# Fitting a nanobody to a Parcubacteria nucleotidyltransferase domain

How can a binder cover exposed hydrocarbon while satisfying the polar groups around it? This site, on a polymerase beta nucleotidyltransferase domain-containing protein from the Parcubacteria group, mixes helical leucine and isoleucine with histidine, arginine and aspartate. All structures and binding effects here come from computation, not experiment.

Target sequence: MVDIKNVKPQIEKLAKRYNLALLVLFGSQATGLTHKESDVDVAYYSHGKLDFNHEILLNADLTGIFRNDKVSLINLKTASPLIAKEIVSKGVVLHTDDNFLFSQLYARVLRMYEEASPIFELRRQYLDYKIAKYRHV

Starting nanobody: EVQLVESGGGLVQTGDSLRLSCAASGSTFSDYAMAWFRQAPGKQRELVARVSSNGYPGYADFAKVRFTISRDTAKQTVYLQMSSLRPEDTAVYYCAVYVSGESYWGQGTQVTVSS

The predicted pose of the binder on its target:
């Protein structure tokens, strides 16, 4: 189980180092349904471009912070709507700059559902309800 | 600005060991994660090993048993200790760091492993 309070100072330094707008813990570590040596699932959103080589080094620093070799990274800029919904609904925020990223993710998920087939019209209303539960601003 | 200089490469025999060094200048080395990559002729560059800013190592599967990455903060240097070298380890080895939005690479050091 990740001790969020213990790692917070290191996470803030990491976010500045990699120019991250958002860092979210999700998956089993966020829900508390962990086994010893469970994977650490982390989603990130960067202000600038963060290419494959930068992701390798970001991953390295996260493994050092969490003391766990098994850190999986998801880039929220390229994540599927289903993964993005899981991250927003069940994730624990490690770092955020604030409103920009939540508004962008929220609008992205809404647009994906609004472009769905007619059979998803009722699903769009449900998604709007679920997303509104997580929007406080 | 960061400059990286790799050294320690050379021609060796199958089964030999080598230690590669990556010396960094221009910024506080201990603040950044570092990685070793390699590129064989006609192949894409691939990760070999990485070390976090606080010294936590990680390895590609092929390297996990035979290679060890470490860092010496006082010397601002990262090492790659390679043992049980094989001809397929023949490549140019590069170190890399990410600083202020940019990747920096060394010019590489050649490792050649003969049969």
């Amino acid at each position: 189980m990740v001790d969020i309070k213990n790692v917070k100072p290191q996470i803030e330094k990491l976010a500045k180092r990699y120019n991250l707008a958002l860092l979210v813990l999700f998956g089993s570590q966020a829900t508390g349904l962990t086994h010893k040596e469970s994977d650490v699932d982390v989603a990130y959103y960067s202000h600038g471009k963060l290419d494959f080589n930068h992701e390798i080094l970001l991953n390295a620093d996260l493994t050092g912070i969490f003391r766990n070799d098994k850190v999986s990274l998801i880039n929220l800029k390229t994540a599927s709507p289903l993964i993005a919904k899981e991250i927003v609904s069940k994730g624990v925020v490690l770092h955020t700059d604030d409103n920009f990223l939540f508004s962008q993710l929220y609008a992205r998920v809404l647009r994906m559902y609004e472009e769905a087939s007619p059979i998803f019209e009722l699903r769009r209303q449900y998604l709007d309800y679920k997303i509104a539960k997580y929007r406080h601003v | 600005e960061v400059q990286l200089v790799e050294s320690g490469g050379g021609l060796v025999q199958t089964g030999d060991s080598l230690r590669l060094s990556c010396a960094a200048s221009g910024s506080t080395f201990s603040d950044y994660a570092m990685a070793w990559f390699r590129q064989a002729p006609g192949k894409q560059r691939e990760l070999v090993a990485r070390v976090s800013s606080n010294g936590y190592p990680g390895y590609a599967d092929f390297a996990k048993v035979r290679f060890t990455i470490s860092r010496d903060t006082a010397k601002q240097t990262v090492y790659l200790q390679m043992s049980s070298l094989r001809p397929e380890d023949t490549a140019v080895y590069y170190c890399a760091v990410y600083v202020s939005g940019e990747s920096y690479w060394g010019q590489g050091t050649q490792v050649t492993v003969s049969s």

Numbering is sequential along each chain, not by an antibody scheme. Each step makes replacements in the current lead, the best nanobody so far, and is compared with it.

## Step 1: Ala35→Leu, Ala96→Gln

Is there room beyond these alanines?

Result: Predicted binding is greatly reduced, with no reliable pose. Both alanines graze target Leu57, so larger side chains may crowd the interface.

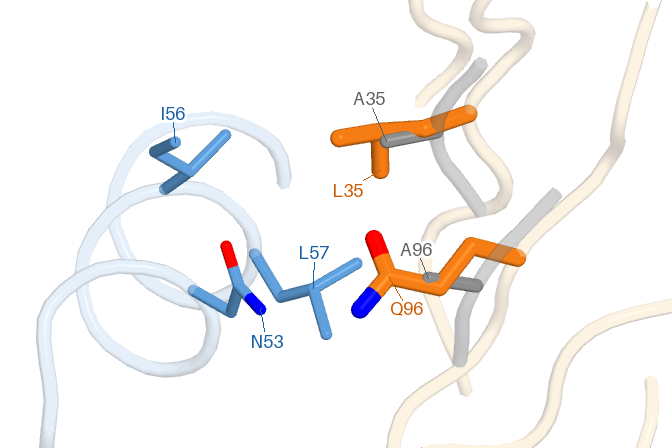
Ala35→Leu and Ala96→Gln near target Asn53, Ile56 and Leu57, with old side chains gray, new ones orange and target residues blue. These views use one predicted model apiece and draw its polar contacts as dashes; only those that persist from model to model count as bonds in the text.

## Step 2: Tyr32→Ile, Tyr56→Phe, Tyr98→Trp

Can other hydrophobic residues stand in for tyrosine?

Result: The variant is a poorer predicted binder. Ile32 loses target Arg17. Phe56 keeps its packing but, lacking a hydroxyl, cannot hydrogen-bond to target Asp69. Trp98 gains a hydrogen bond to target His54 but leaves Tyr18 and Leu50. Any of these losses could matter.

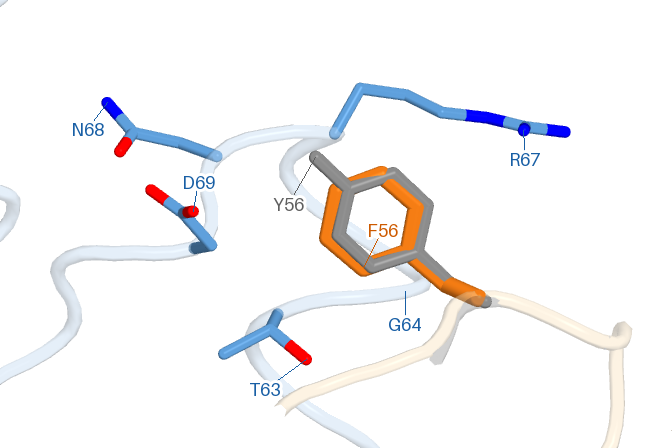
Tyr56→Phe beside target Thr63, Gly64 and Arg67 to Asp69.

## Step 3: Tyr56→Trp, Glu102→Asn

What do a larger ring and a neutral amide do?

Result: Predicted binding is essentially unchanged. Trp56 preserves the hydrogen bond to target Asp69 and packing on Thr63, Gly64 and Arg67, though not on Asn68 or Asp69. Asn102 loses only a glancing contact with target His54. The lead stays.

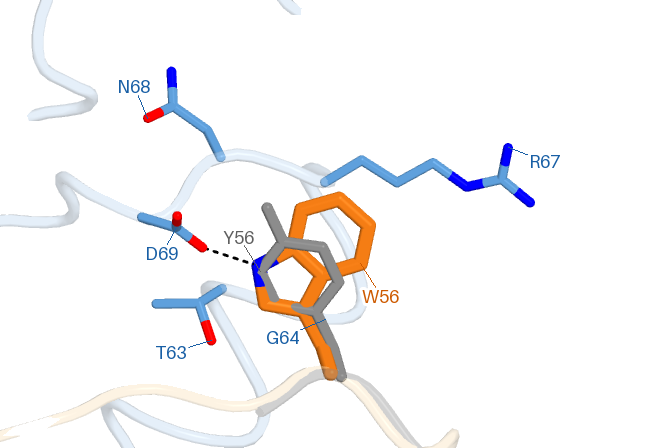
Tyr56→Trp beside target Thr63, Arg67 and Asp69.

## Step 4: Arg50→Ser, Tyr56→Phe

What happens when CDR2 is trimmed?

Result: A much weaker binder is expected, and its placement is uncertain. Serine probably cannot match Arg50's reach to target Asn59 and Ala60, while Phe56 again lacks the hydroxyl.

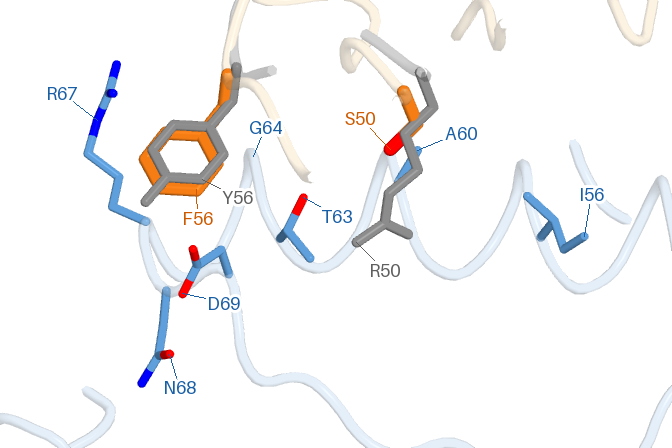
Arg50→Ser and Tyr56→Phe near target Ala60, Thr63 and Asp69.

## Step 5: Asn54→Gly, Tyr98→Phe

Are an amide and a hydroxyl dispensable?

Result: Predicted binding falls sharply, leaving no dependable pose. Glycine removes the side chain that hydrogen-bonds to target Gly64's backbone, a plausible cause, though Phe98 may contribute.

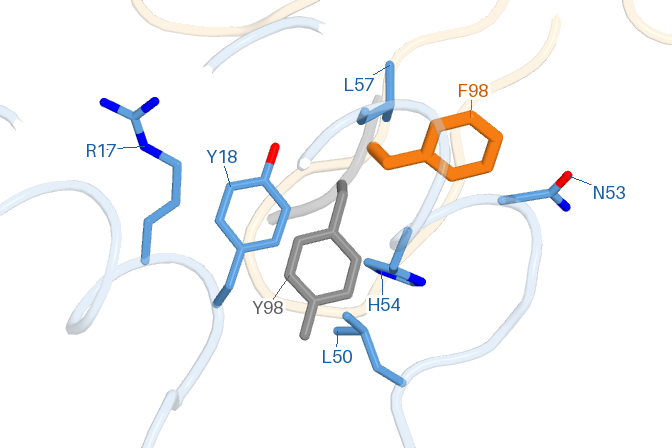
Tyr98→Phe near target Tyr18, His54 and Leu57.

## Step 6: Val97→Ile, Tyr98→Gly

What follows from removing a CDR3 ring?

Result: Predicted binding hardly moves. Tyr98's packing on target Tyr18, Leu50, His54 and Leu57 largely disappears, and Ile97, like valine, only brushes Leu57. A new backbone hydrogen bond from nanobody Glu102 to target His54 may compensate. Neither replacement is kept.

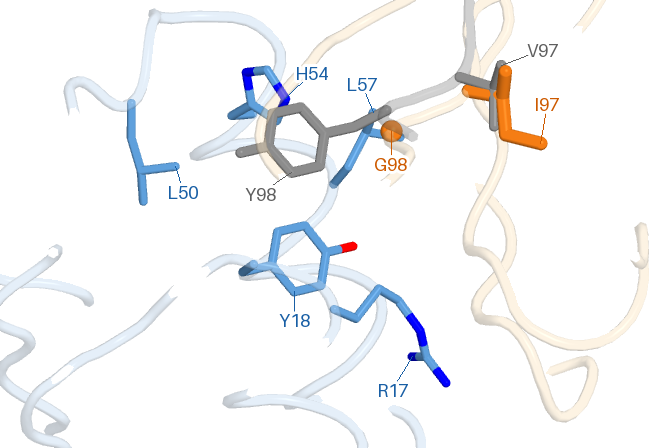
Val97→Ile and Tyr98→Gly near target His54 and Leu57.

## Step 7: Tyr56→Glu, Tyr98→Ser

Can polar side chains replace both rings?

Result: This is a far poorer predicted binder, without a trustworthy pose. Both rings' packing surfaces are removed, and Glu56 would bring negative charge near target Asp69, possibly repelling it.

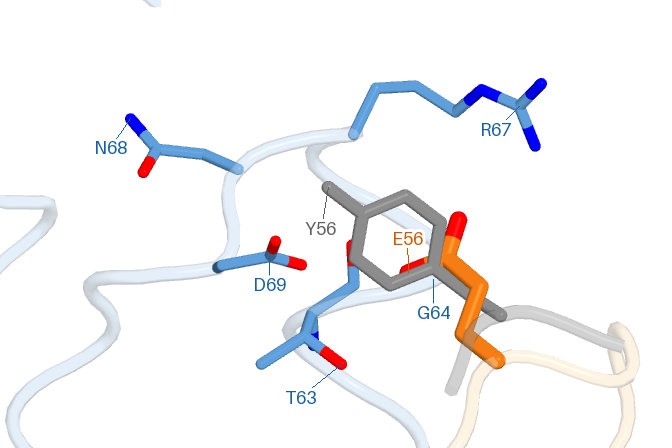
Tyr56→Glu beside target Arg67, Asn68 and Asp69.

## Step 8: Tyr56→Gln, Gly101→Gln, Ser103→Ile

How do glutamines and an isoleucine suit the site?

Result: Predicted binding is improved, and this becomes the current lead. Ile103 trades serine's hydrogen bonds to target His54 for packing on Asn53, His54 and Leu57, plausibly shielding exposed hydrocarbon. Gln101 packs on target Asn19 and forms a backbone-to-backbone hydrogen bond with Arg17, whereas glycine only grazed His54. Gln56 retains just target Thr63 and Arg67.

Elsewhere, nanobody Ala33 moves from target Leu57 to Ala60 and Asp61, hydrogen-bonding to the latter through its backbone. Nanobody Asp31 and Arg50 lose their hydrogen bonds to target Arg17 and Asn59, respectively. The interface rearranges, and no single replacement can be credited.

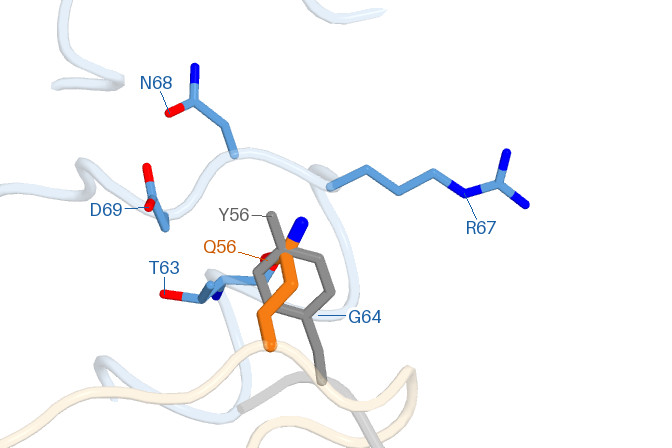
Tyr56→Gln beside target Thr63, Arg67 and Asp69.

## Step 9: Tyr32→Phe, Asn54→Asp

Do near look-alikes behave alike?

Result: The variant is expected to bind far more weakly, and cannot be placed reliably. Tyr32 rests on target Arg17, while Asn54 now only skims Gly64 and Arg67. These contacts do not readily explain the drop.

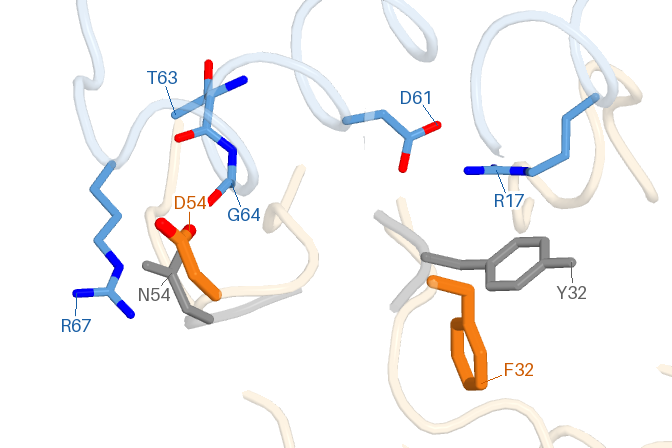
Tyr32→Phe and Asn54→Asp, laid onto the earlier design's pose, near target Arg17, Gly64 and Arg67.

## Step 10: Ala33→Ser, Tyr98→Asp, Ile103→Ser

How does a more polar face fare?

Result: Predicted binding is heavily reduced, with no settled pose. Ala33 sits against target Ala60 and Asp61, while Tyr98 and Ile103 cover His54 and Leu57. Burying polar groups there probably costs hydration without enough return.

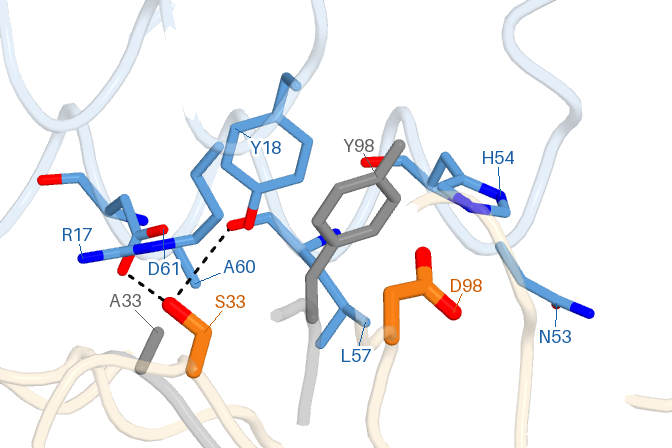
Ala33→Ser and Tyr98→Asp near target His54, Leu57, Ala60 and Asp61.

## Step 11: Tyr32→Asp, Ala96→Leu

Can an acid pair with target Arg17 while leucine approaches Leu57?

Result: The design is a much poorer predicted binder, and no pose emerges clearly. Aspartate gives up the ring lying on target Arg17, and Leu96 may be too bulky beside Leu57.

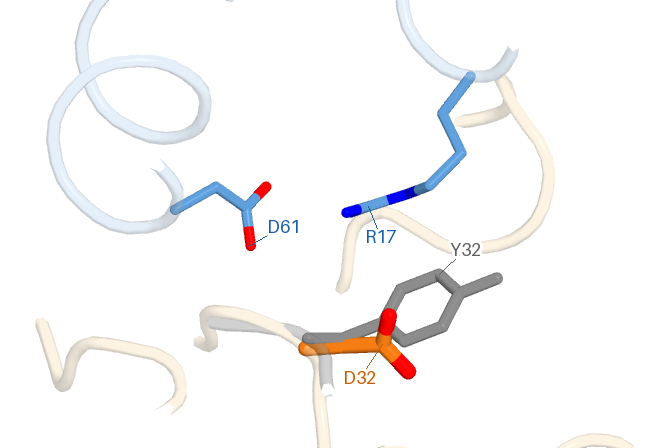
Tyr32→Asp, laid onto the earlier design's pose, with target Arg17 and Asp61.

## Step 12: Tyr98→Phe, Ile103→Tyr

Do these rings fit together in CDR3?

Result: Predicted binding drops steeply, and the pose is doubtful. Tyr98 and Ile103 both contact target His54 and Leu57, so a second ring might crowd that patch.

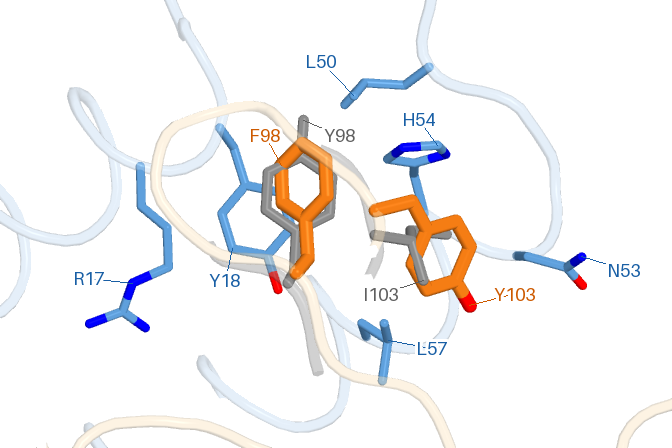
Tyr98→Phe and Ile103→Tyr near target Asn53, His54 and Leu57.

## Step 13: Thr28→Asp, Arg50→Trp

What do an added acid and an indole bring?

Result: This variant is expected to be a stronger binder and becomes the current lead. Arg50, now only packing on target Ala60, gives way to a ring on Ile56, which may bury that hydrophobic side chain better. Nanobody Gln56 gains contact with target Asp69. Position 28 makes no lasting contact either way, but a charge effect remains possible.

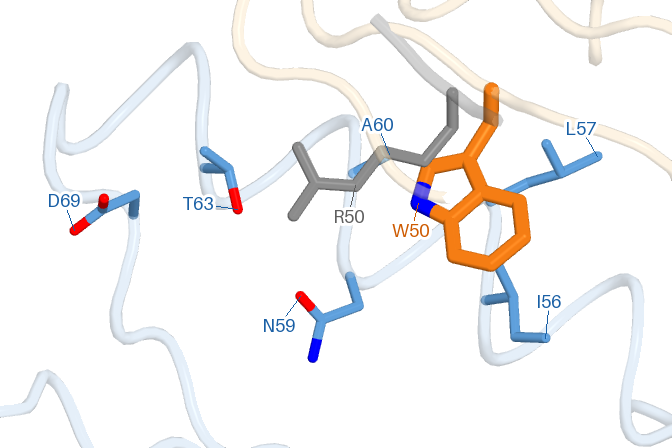
Arg50→Trp near target Ile56, Ala60 and Thr63.

## Step 14: Asp31→Tyr, Ser53→Ala, Tyr98→Ile

How does added hydrophobicity across the loops fare?

Result: A far weaker binder is predicted, with no credible pose. Asp31 and Ser53 only skim target Asp61 and Gly64, respectively. Tyr98 packs on target Arg17, Tyr18 and His54, with a backbone hydrogen bond to Arg17 that isoleucine's branching near the backbone might disturb.

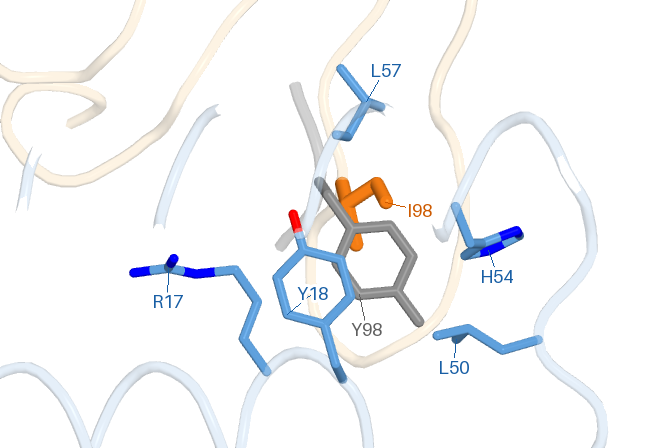
Tyr98→Ile near target Arg17, Tyr18 and His54.

## Step 15: Ser52→Arg, Tyr98→Asn

Can the interface take a long cation and a short amide?

Result: Predicted binding is severely reduced, and the arrangement is unresolved. Ser52 lies against target Thr63, where arginine may not fit, and Asn98 offers target Tyr18 a polar group instead of a ring.

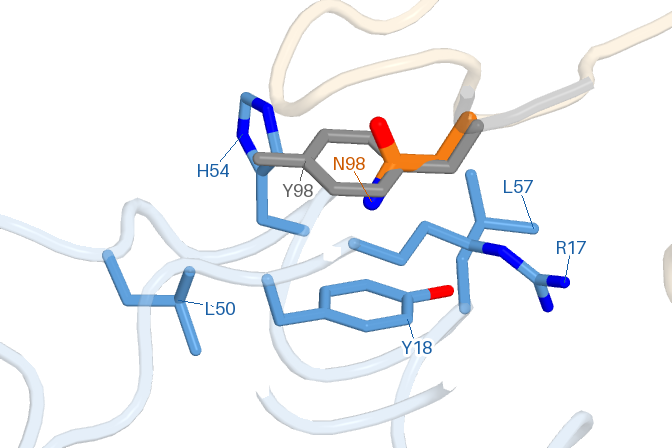
Tyr98→Asn near target Arg17, Tyr18 and His54.

## Step 16: Pro57→Ala, Tyr98→Leu

What comes of exchanging these rings for open side chains?

Result: The variant is a better predicted binder, and both replacements are kept. Leu98 preserves tyrosine's backbone hydrogen bond to target Arg17 and its packing on Arg17, Tyr18 and His54. Position 57 stays out of steady contact, but removing proline may relax CDR2, since nanobody Asn54 regains its hydrogen bond to target Gly64's backbone. Their separate contributions are unknown.

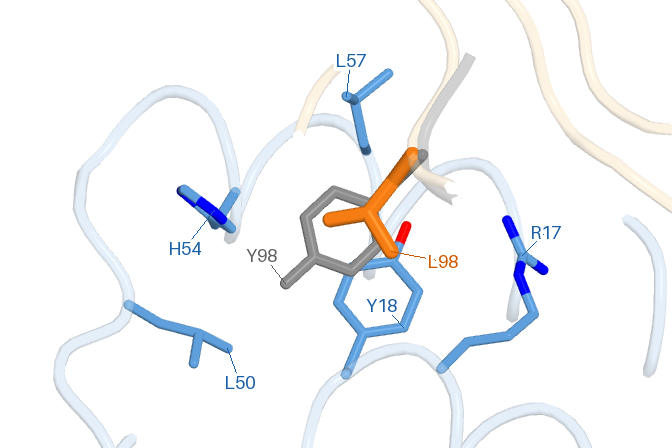
Tyr98→Leu near target Arg17, Tyr18 and His54.

## The resulting design and what the predictions favor

The overall best combines steps 8, 13 and 16. It is a far better predicted binder than the start, with a confidently modelled interface.

Final nanobody: EVQLVESGGGLVQTGDSLRLSCAASGSDFSDYAMAWFRQAPGKQRELVAWVSSNGQAGYADFAKVRFTISRDTAKQTVYLQMSSLRPEDTAVYYCAVLVSQEIYWGQGTQVTVSS

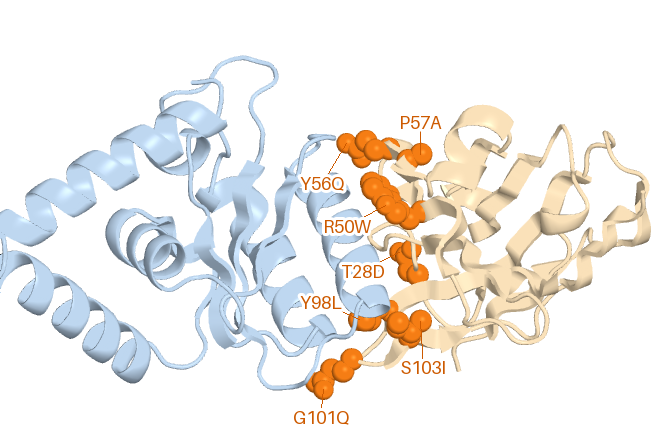
The final complex, target pale blue and nanobody pale orange, with side chains that differ from the start as orange spheres.

The predictions favor nonpolar cover over the target's helices. Nanobody Ile103 lies on target Asn53, His54 and Leu57, and Leu98 on Arg17, Tyr18 and His54. Nanobody Trp50 ends up on target Ala60 and Thr63, while framework Phe37 and Leu47 meet Asn53 and Ile56, respectively.

Around this cover, they favor hydrogen bonds involving backbone: nanobody Leu98 and Gln101 to target Arg17, Ala33 to target Asp61, and Asn54's amide to target Gly64. They also favor keeping Tyr32 against target Arg17, with small Ser52 and neutral Gln56 against target Thr63.

Since replacements always come in groups, the cautions are tentative. The predictions discourage bulk at nanobody positions 35, 52 and 96, replacing Tyr32 or Asn54, an acid at 56, serine or tyrosine at 103, and small polar side chains at 98. Hydrophobicity alone does not explain position 98: leucine appears in an improved design and glycine in an unchanged one, while phenylalanine, isoleucine and tryptophan appear only in poorer predicted binders.